Researcher: The target is a DUF4158 domain-containing protein from Actinomycetota.

Target sequence: MIACWTLIEADWTLLGNKTGPRRLGFALSLKFFELEARFPRHAGEIPQAAVEYVASQVKADAGMLASYRFSGRTFEYHRAQIRRASGFRERPLCSTLAN

Starting binder: SLKEKFIEFLRKNRDVLLEVLEKVAETEEEKDLVNEAKQDIKNGQVEFGYYYFIGSDDSDEFAERIYKEFLKALKEKGGDADKFLELYEKLKNQ

A model of the two together, with the target as the first chain:
Amino acid sequence: MIACWTLIEADWTLLGNKTGPRRLGFALSLKFFELEARFPRHAGEIPQAAVEYVASQVKADAGMLASYRFSGRTFEYHRAQIRRASGFRERPLCSTLAN
Amino acid sequence: SLKEKFIEFLRKNRDVLLEVLEKVAETEEEKDLVNEAKQDIKNGQVEFGYYYFIGSDDSDEFAERIYKEFLKALKEKGGDADKFLELYEKLKNQ
């Protein structure tokens, strides 16, 4: 279960210089997309334990997620980045059955 | 497709797009957002620009500043402002 939310080298490259709520929200959206093959509609779809685990990895306060919108122009851009990256990656090891 | 044509237009004009983004970013949040997208745009991945012009119907003051200054900069630099407007209007009316 935790392995599905662990950031790997390619994820860190994709995170780049994102900061604050966008860094946390992007990382969560990326791993959620790998697991569910869709994007979250709101923060409530993401287990709190996953939020806390990813926040610790990116050195962000988990509470910052409240400032990240799963909608609007920035989220549309983030989804585009994630979809592009997913086209260049092998299938995630954390498919539904692997959880 | 219209999206692909608009993206190619933005890619060809990415130096203007970058200049405008740096100029109109006022708050620290806007500056951080531009810094996040800047390298992608330099490399020809202009989706940030696409979604700031064409994305969400919600009012967005930053998006409005980007639109106004980009159109102005195209006109000032002899860029194809008429083509920009044509593609923009077609996409907004889809």

Modeller: All structures and binding outcomes here are computational predictions, and none has been measured.

Researcher: The first step mutates the binder with Glu47Asp, Ser56Asp and Asp60Glu. On the target, Glu47 touches Ala80 and pairs with Arg84, Ser56 contacts Gly72, Arg73 and Glu76, and Asp60 pairs with Arg73. Is predicted binding stronger or weaker?

Modeller: Stronger, so this becomes the working design. Asp47 and Glu60 keep the salt bridges, and Asp47 also meets the target's Tyr77. Asp56 makes little contact, but the binder's neighbouring Asp57 and Asp58 gain contacts with the target's Arg69, Ser71 and Gly72. That loop may sit better, though no single mutation can be credited.

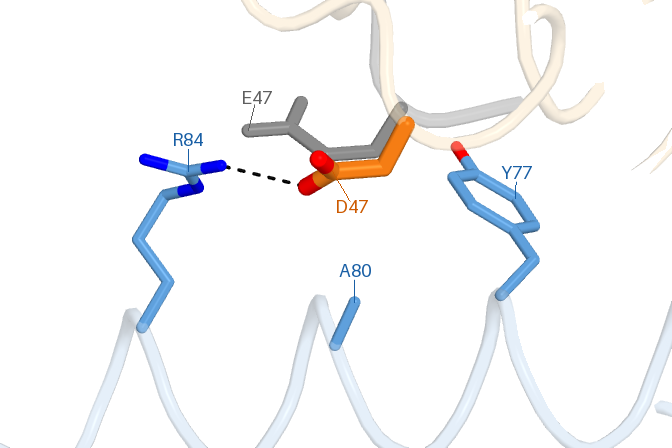
Glu47Asp near Tyr77, Ala80 and Arg84, with the old side chain gray, the new one orange and target residues blue. The close-ups each come from a single predicted structure, whose polar contacts are dashed; the description keeps to bonds found in a majority of the models.

Researcher: Next come Glu36Phe, Gly55Tyr and Asp58Gln. Glu36, in helix 2, forms salt bridges with the target's Lys18 and Arg22 and hydrogen-bonds to His78. The loop residues Gly55 and Asp58 make backbone hydrogen bonds to its Arg73. Gain, loss or wash?

Modeller: A large predicted loss, with no reliable placement of the binder. Removing acids from a basic surface may contribute, as may crowding the loop.

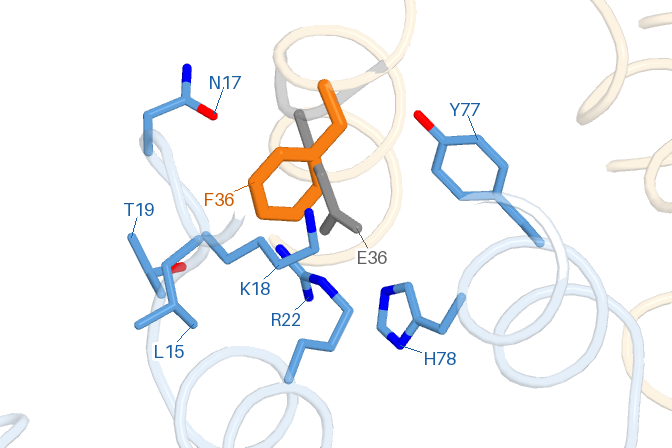
Glu36Phe, overlaid on the earlier pose, near the target's Lys18, Arg22 and His78.

Researcher: Consider Glu36Met, Asp58Glu and Glu60Ser, where the old acids engage the target's Lys18 and Arg22, its Arg69 loop, and Arg73, respectively. Is predicted binding diminished?

Modeller: Yes, sharply, and the binding arrangement is uncertain. Lost charge pairing is plausible, but the mutations can't be separated here.

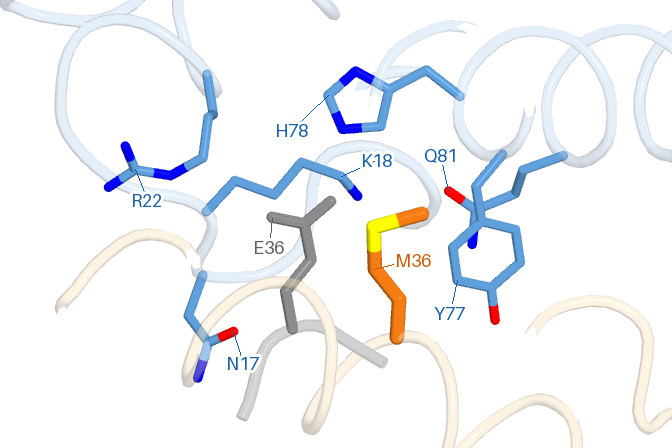
Glu36Met near the target's Lys18, Arg22 and His78.

Researcher: What about Glu29Arg, Phe48Met and Glu60Arg? Glu29 and Glu60 pair with the target's Arg22 and Arg73, while Phe48, in helix 3, rests against its Tyr77. A weaker or stronger partner?

Modeller: Much weaker, the prediction suggests, with no dependable complex. Charge repulsion or the missing aromatic ring could be responsible.

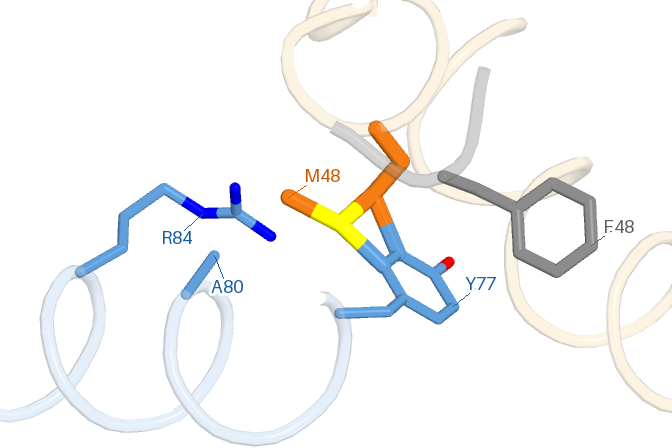
Phe48Met near the target's Tyr77, Ala80 and Arg84.

Researcher: Take Glu36Met alone, replacing the acid that meets the target's Lys18, Arg22 and His78. Stronger or weaker than the working design?

Modeller: Far weaker, as modelled. Methionine nestles against those residues and Tyr77 but forms no salt bridges, and the binder's Asp32 replaces Glu29 as a partner for Arg22. Hydrophobic contact seems a poor substitute for charge here.

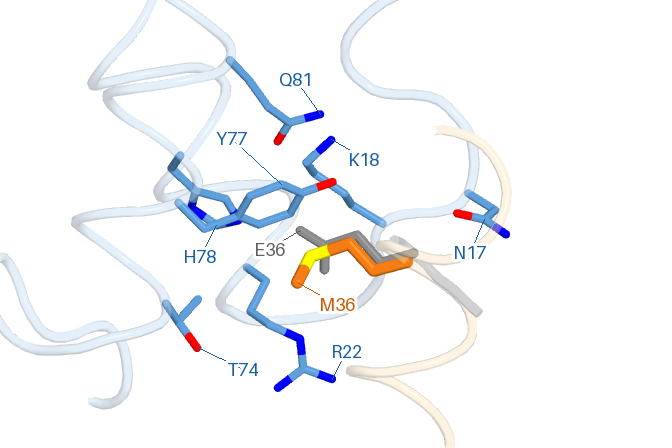
Glu36Met among the target's Lys18, Arg22, Tyr77 and His78.

Researcher: Now Asp40Ala, Phe48Glu and Tyr51His. Asp40 hydrogen-bonds to the target's Tyr77 and Gln81, Phe48 lies against Tyr77, and Tyr51 against Glu76. Gain, loss or wash?

Modeller: A heavy computed loss, leaving the binder's position unresolved. Stripping polar and aromatic partners from around Tyr77 may explain it.

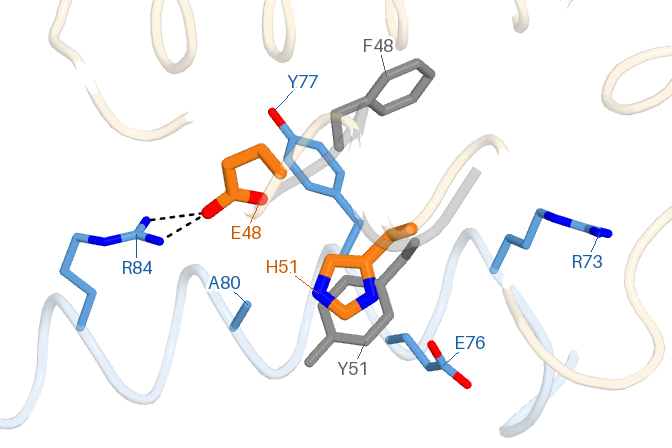
Tyr51His and Phe48Glu near the target's Glu76, Tyr77 and Ala80.

Researcher: With Leu33Lys, Phe48Val and Tyr51Arg, the old side chains touch the target's Arg22 and Thr74, Tyr77, and Glu76, respectively. Is binding expected to diminish?

Modeller: Yes, greatly, and no trustworthy arrangement emerges. Added positive charge may suit this arginine-rich face poorly, and valine offers less surface than phenylalanine.

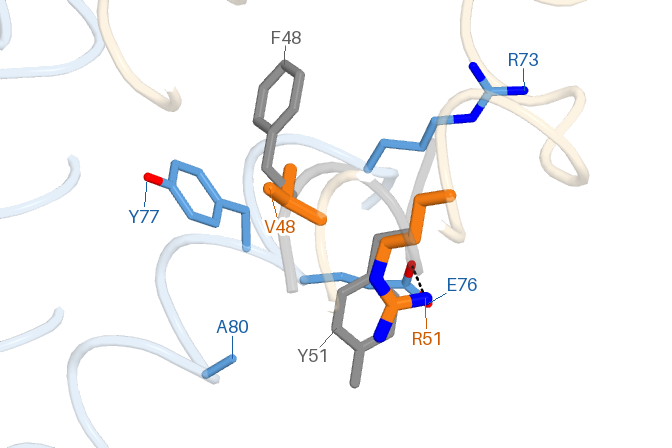
Tyr51Arg and Phe48Val near the target's Arg73, Glu76 and Tyr77.

Researcher: Asp32Ser, Leu33Glu and Glu36Phe all fall in helix 2. Asp32 grazes the target's Thr19 and Arg22, Leu33 leans on Arg22 and Thr74, and Glu36 pairs with Lys18 and Arg22. A weaker or stronger partner?

Modeller: Much weaker by prediction, without a credible docked position. Losing Glu36 might suffice, though the other mutations could contribute.

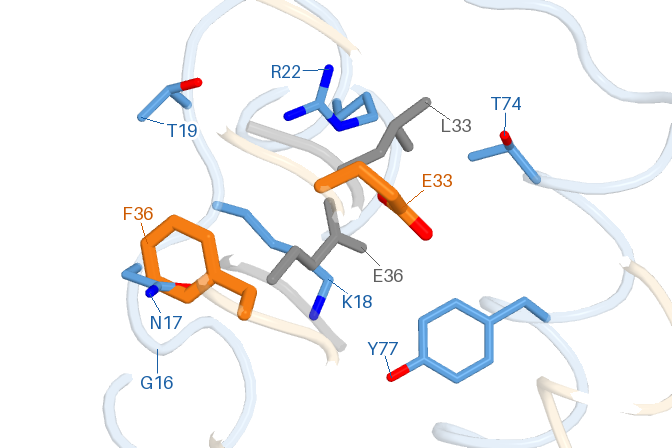
Glu36Phe and Leu33Glu, overlaid on the earlier pose, near the target's Lys18, Arg22 and Thr74.

Researcher: Glu36Gln swaps the acid facing the target's Lys18, Arg22 and His78 for a similarly shaped amide. Stronger or weaker?

Modeller: Predicted to be far weaker. Glutamine still touches Lys18 and hydrogen-bonds to His78, but the salt bridges vanish. Together with the methionine result, this points to the negative charge itself.

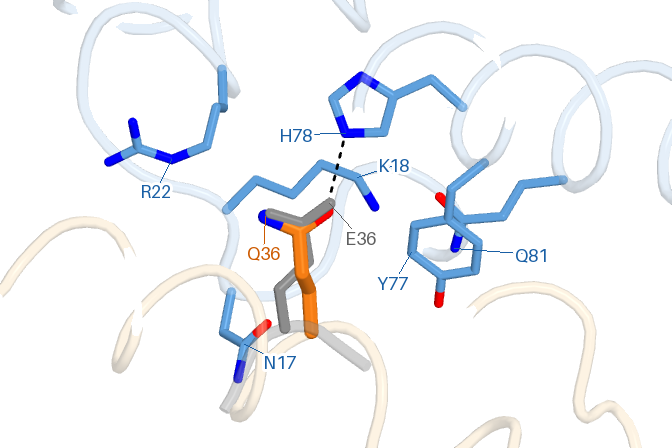
Glu36Gln near the target's Lys18, Arg22 and His78.

Researcher: Asp47Glu restores the starting residue in helix 3. Asp47 touches the target's Tyr77 and Ala80 and pairs with Arg84. Gain, loss or wash?

Modeller: A predicted gain, making this the working design. Glu47 keeps only the Ala80 contact, so local contacts don't explain it. Elsewhere, the binder's Glu36 trades its hydrogen bond to the target's His78 for contacts with Asn17 and Thr19. The first step's benefit therefore probably came from its other mutations.

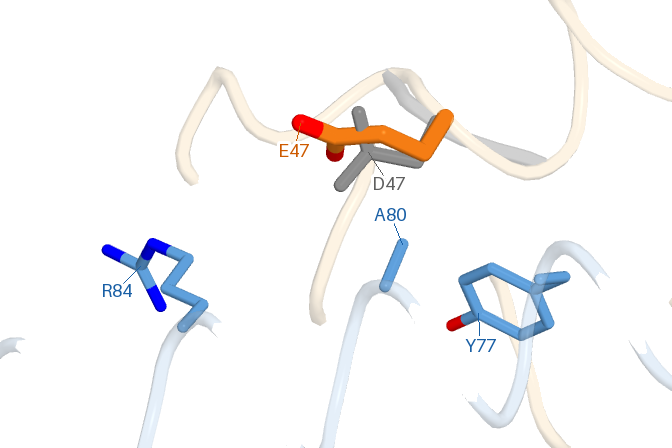
Asp47Glu near the target's Tyr77, Ala80 and Arg84.

Researcher: Asp40Tyr replaces the helix 2 residue that hydrogen-bonds to the target's Tyr77 and Gln81. Is predicted binding diminished?

Modeller: Yes, severely, and the binder can't be placed with confidence. A bulky ring probably fits poorly where a short carboxylate accepted hydrogen bonds.

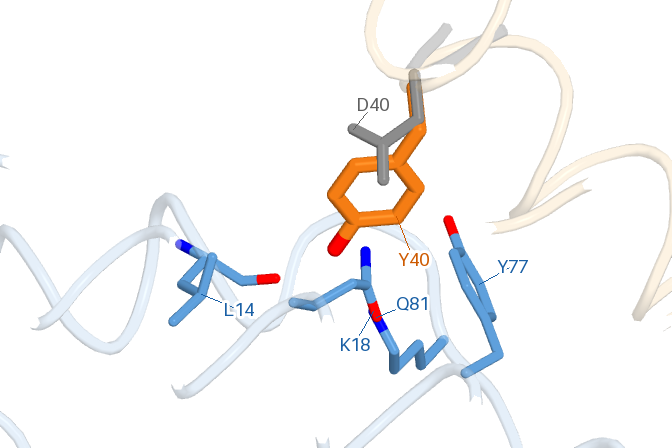
Asp40Tyr, overlaid on the earlier pose, near the target's Lys18, Tyr77 and Gln81.

Researcher: Tyr51Phe removes the hydroxyl from a ring lying against the target's Arg73, Glu76 and Tyr77. A weaker or stronger partner?

Modeller: Apparently neither in the prediction, so Tyr51 stays. Phenylalanine keeps those contacts and adds a backbone hydrogen bond to Arg73, suggesting the hydroxyl is dispensable.

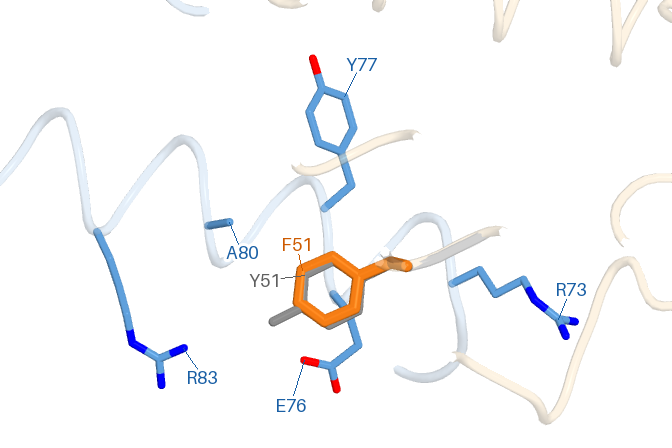
Tyr51Phe near the target's Arg73, Glu76 and Tyr77.

Researcher: Then Asp58Ser. The loop residue Asp58 fits against the target's Arg69, Gly72 and Arg73, with hydrogen bonds to Arg73 that involve backbone atoms. Stronger or weaker than the working design?

Modeller: Much weaker, as computed. Serine only brushes Arg73, and the binder's Glu36 loses its contacts with the target's Asn17 and Thr19. Aspartate probably anchors this loop through both shape and charge.

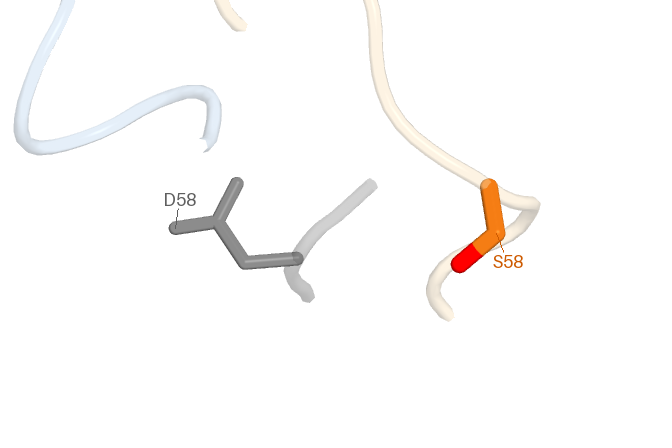
Asp58Ser, with the earlier binder overlaid on the new pose.

Researcher: Leu33Thr changes the helix 2 side chain resting on the target's Arg22. Gain, loss or wash?

Modeller: A large predicted loss. Threonine hardly reaches Arg22, and again Glu36 lets go of Asn17 and Thr19. Leucine's longer hydrocarbon chain likely supports the arginine, and threonine is also less suited to helices.

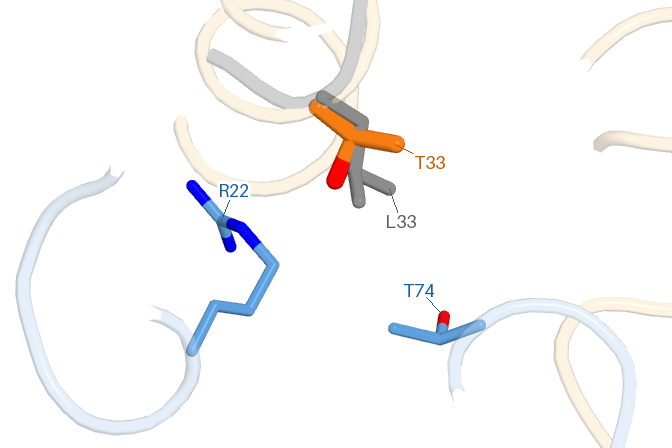
Leu33Thr near the target's Arg22 and Thr74.

Researcher: Consider Leu33Ala, Tyr52Arg and Asp58Asn. Leu33 touches the target's Arg22, Tyr52 lies along Arg73 and hydrogen-bonds to Thr74, and Asp58 holds the Arg69 to Arg73 stretch. Is modelled binding diminished?

Modeller: Yes, greatly. Ala33 and Asn58 make only glancing contact, while Arg52 keeps Arg73 but loses Thr74. The binder's Asp57 and Glu60 also lose their salt bridges to the target's Arg69 and Arg73. The loop seems to loosen, though no one mutation can be blamed.

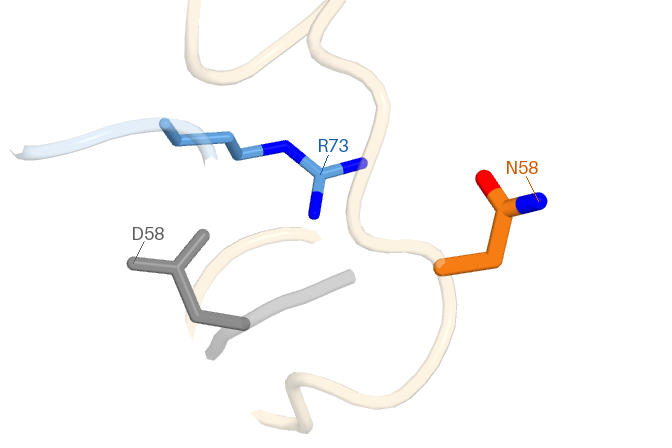
Asp58Asn near the target's Arg73, with the earlier binder overlaid on the new pose.

Researcher: What about Glu29Phe, Glu47Ser and Tyr51Glu? Glu29 pairs with the target's Arg22, Glu47 touches Ala80, and Tyr51 covers Arg73, Glu76 and Tyr77. A weaker or stronger partner?

Modeller: Far weaker, it appears from the prediction. Phe29 and Ser47 scarcely meet the target, and Glu51 loses Tyr77 while sitting close to Glu76. Repulsion between those acids may contribute, but it isn't isolated.

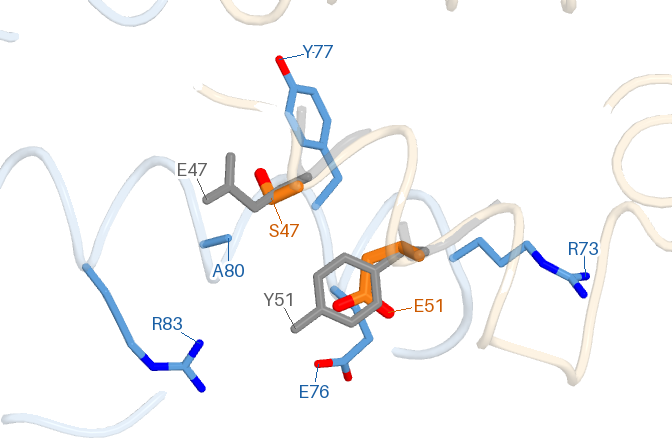
Tyr51Glu and Glu47Ser near the target's Glu76, Tyr77 and Ala80.

Researcher: Glu29Arg alone reverses the charge of a helix 2 residue salt-bridged to the target's Arg22. Stronger or weaker?

Modeller: Neither; it is predicted to be about on par, so Glu29 stays. Arg29 sits near Arg22's like charge, but the binder's Asp32 takes over the salt bridge, perhaps compensating. The earlier loss involving Glu29Arg thus probably owed more to Phe48Met, Glu60Arg or the combination.

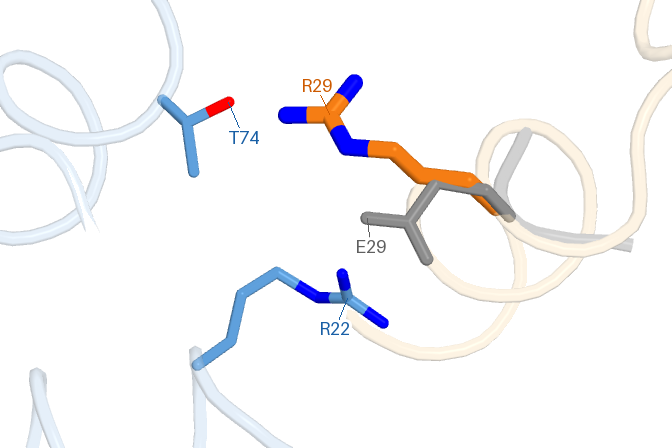
Glu29Arg near the target's Arg22 and Thr74.

Researcher: Which design comes out best overall?

Modeller: The working design after Asp47Glu. It differs from the start only by Ser56Asp and Asp60Glu, has a confidently modelled interface, and is predicted to bind more strongly.

Final binder: SLKEKFIEFLRKNRDVLLEVLEKVAETEEEKDLVNEAKQDIKNGQVEFGYYYFIGDDDSEEFAERIYKEFLKALKEKGGDADKFLELYEKLKNQ

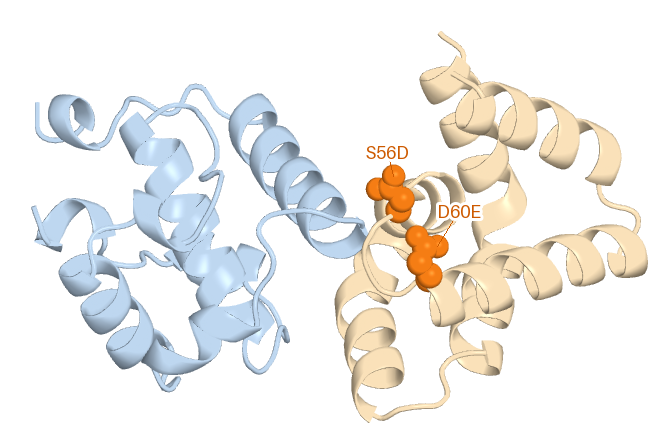
The final complex, with the target pale blue, the binder pale orange and side chains that differ from the start as orange spheres.

Researcher: What does this target want from a binder?

Modeller: The predictions favor precisely placed acids around a patch of hydrophobic contact. Single mutations make the clearest case for the binder's Glu36, charged and facing the target's Lys18 and Arg22; Leu33, supporting Arg22; compact Asp40, bonding to Tyr77 and Gln81; and Asp58, holding the Arg69 to Arg73 stretch. Glutamate is preferred to aspartate at binder position 47, and Asp56 and Glu60 are favored as a pair.

Binder position 51 accepts tyrosine or phenylalanine. The rings of Phe48 and Tyr52, against the target's Tyr77 and Arg73, look worth keeping, though they were changed only in combinations. Position 29 tolerates charge reversal, possibly because Asp32 is nearby. The predictions argue against neutralizing position 36, putting a bulky ring at 40, or shrinking the side chains at 33 and 58.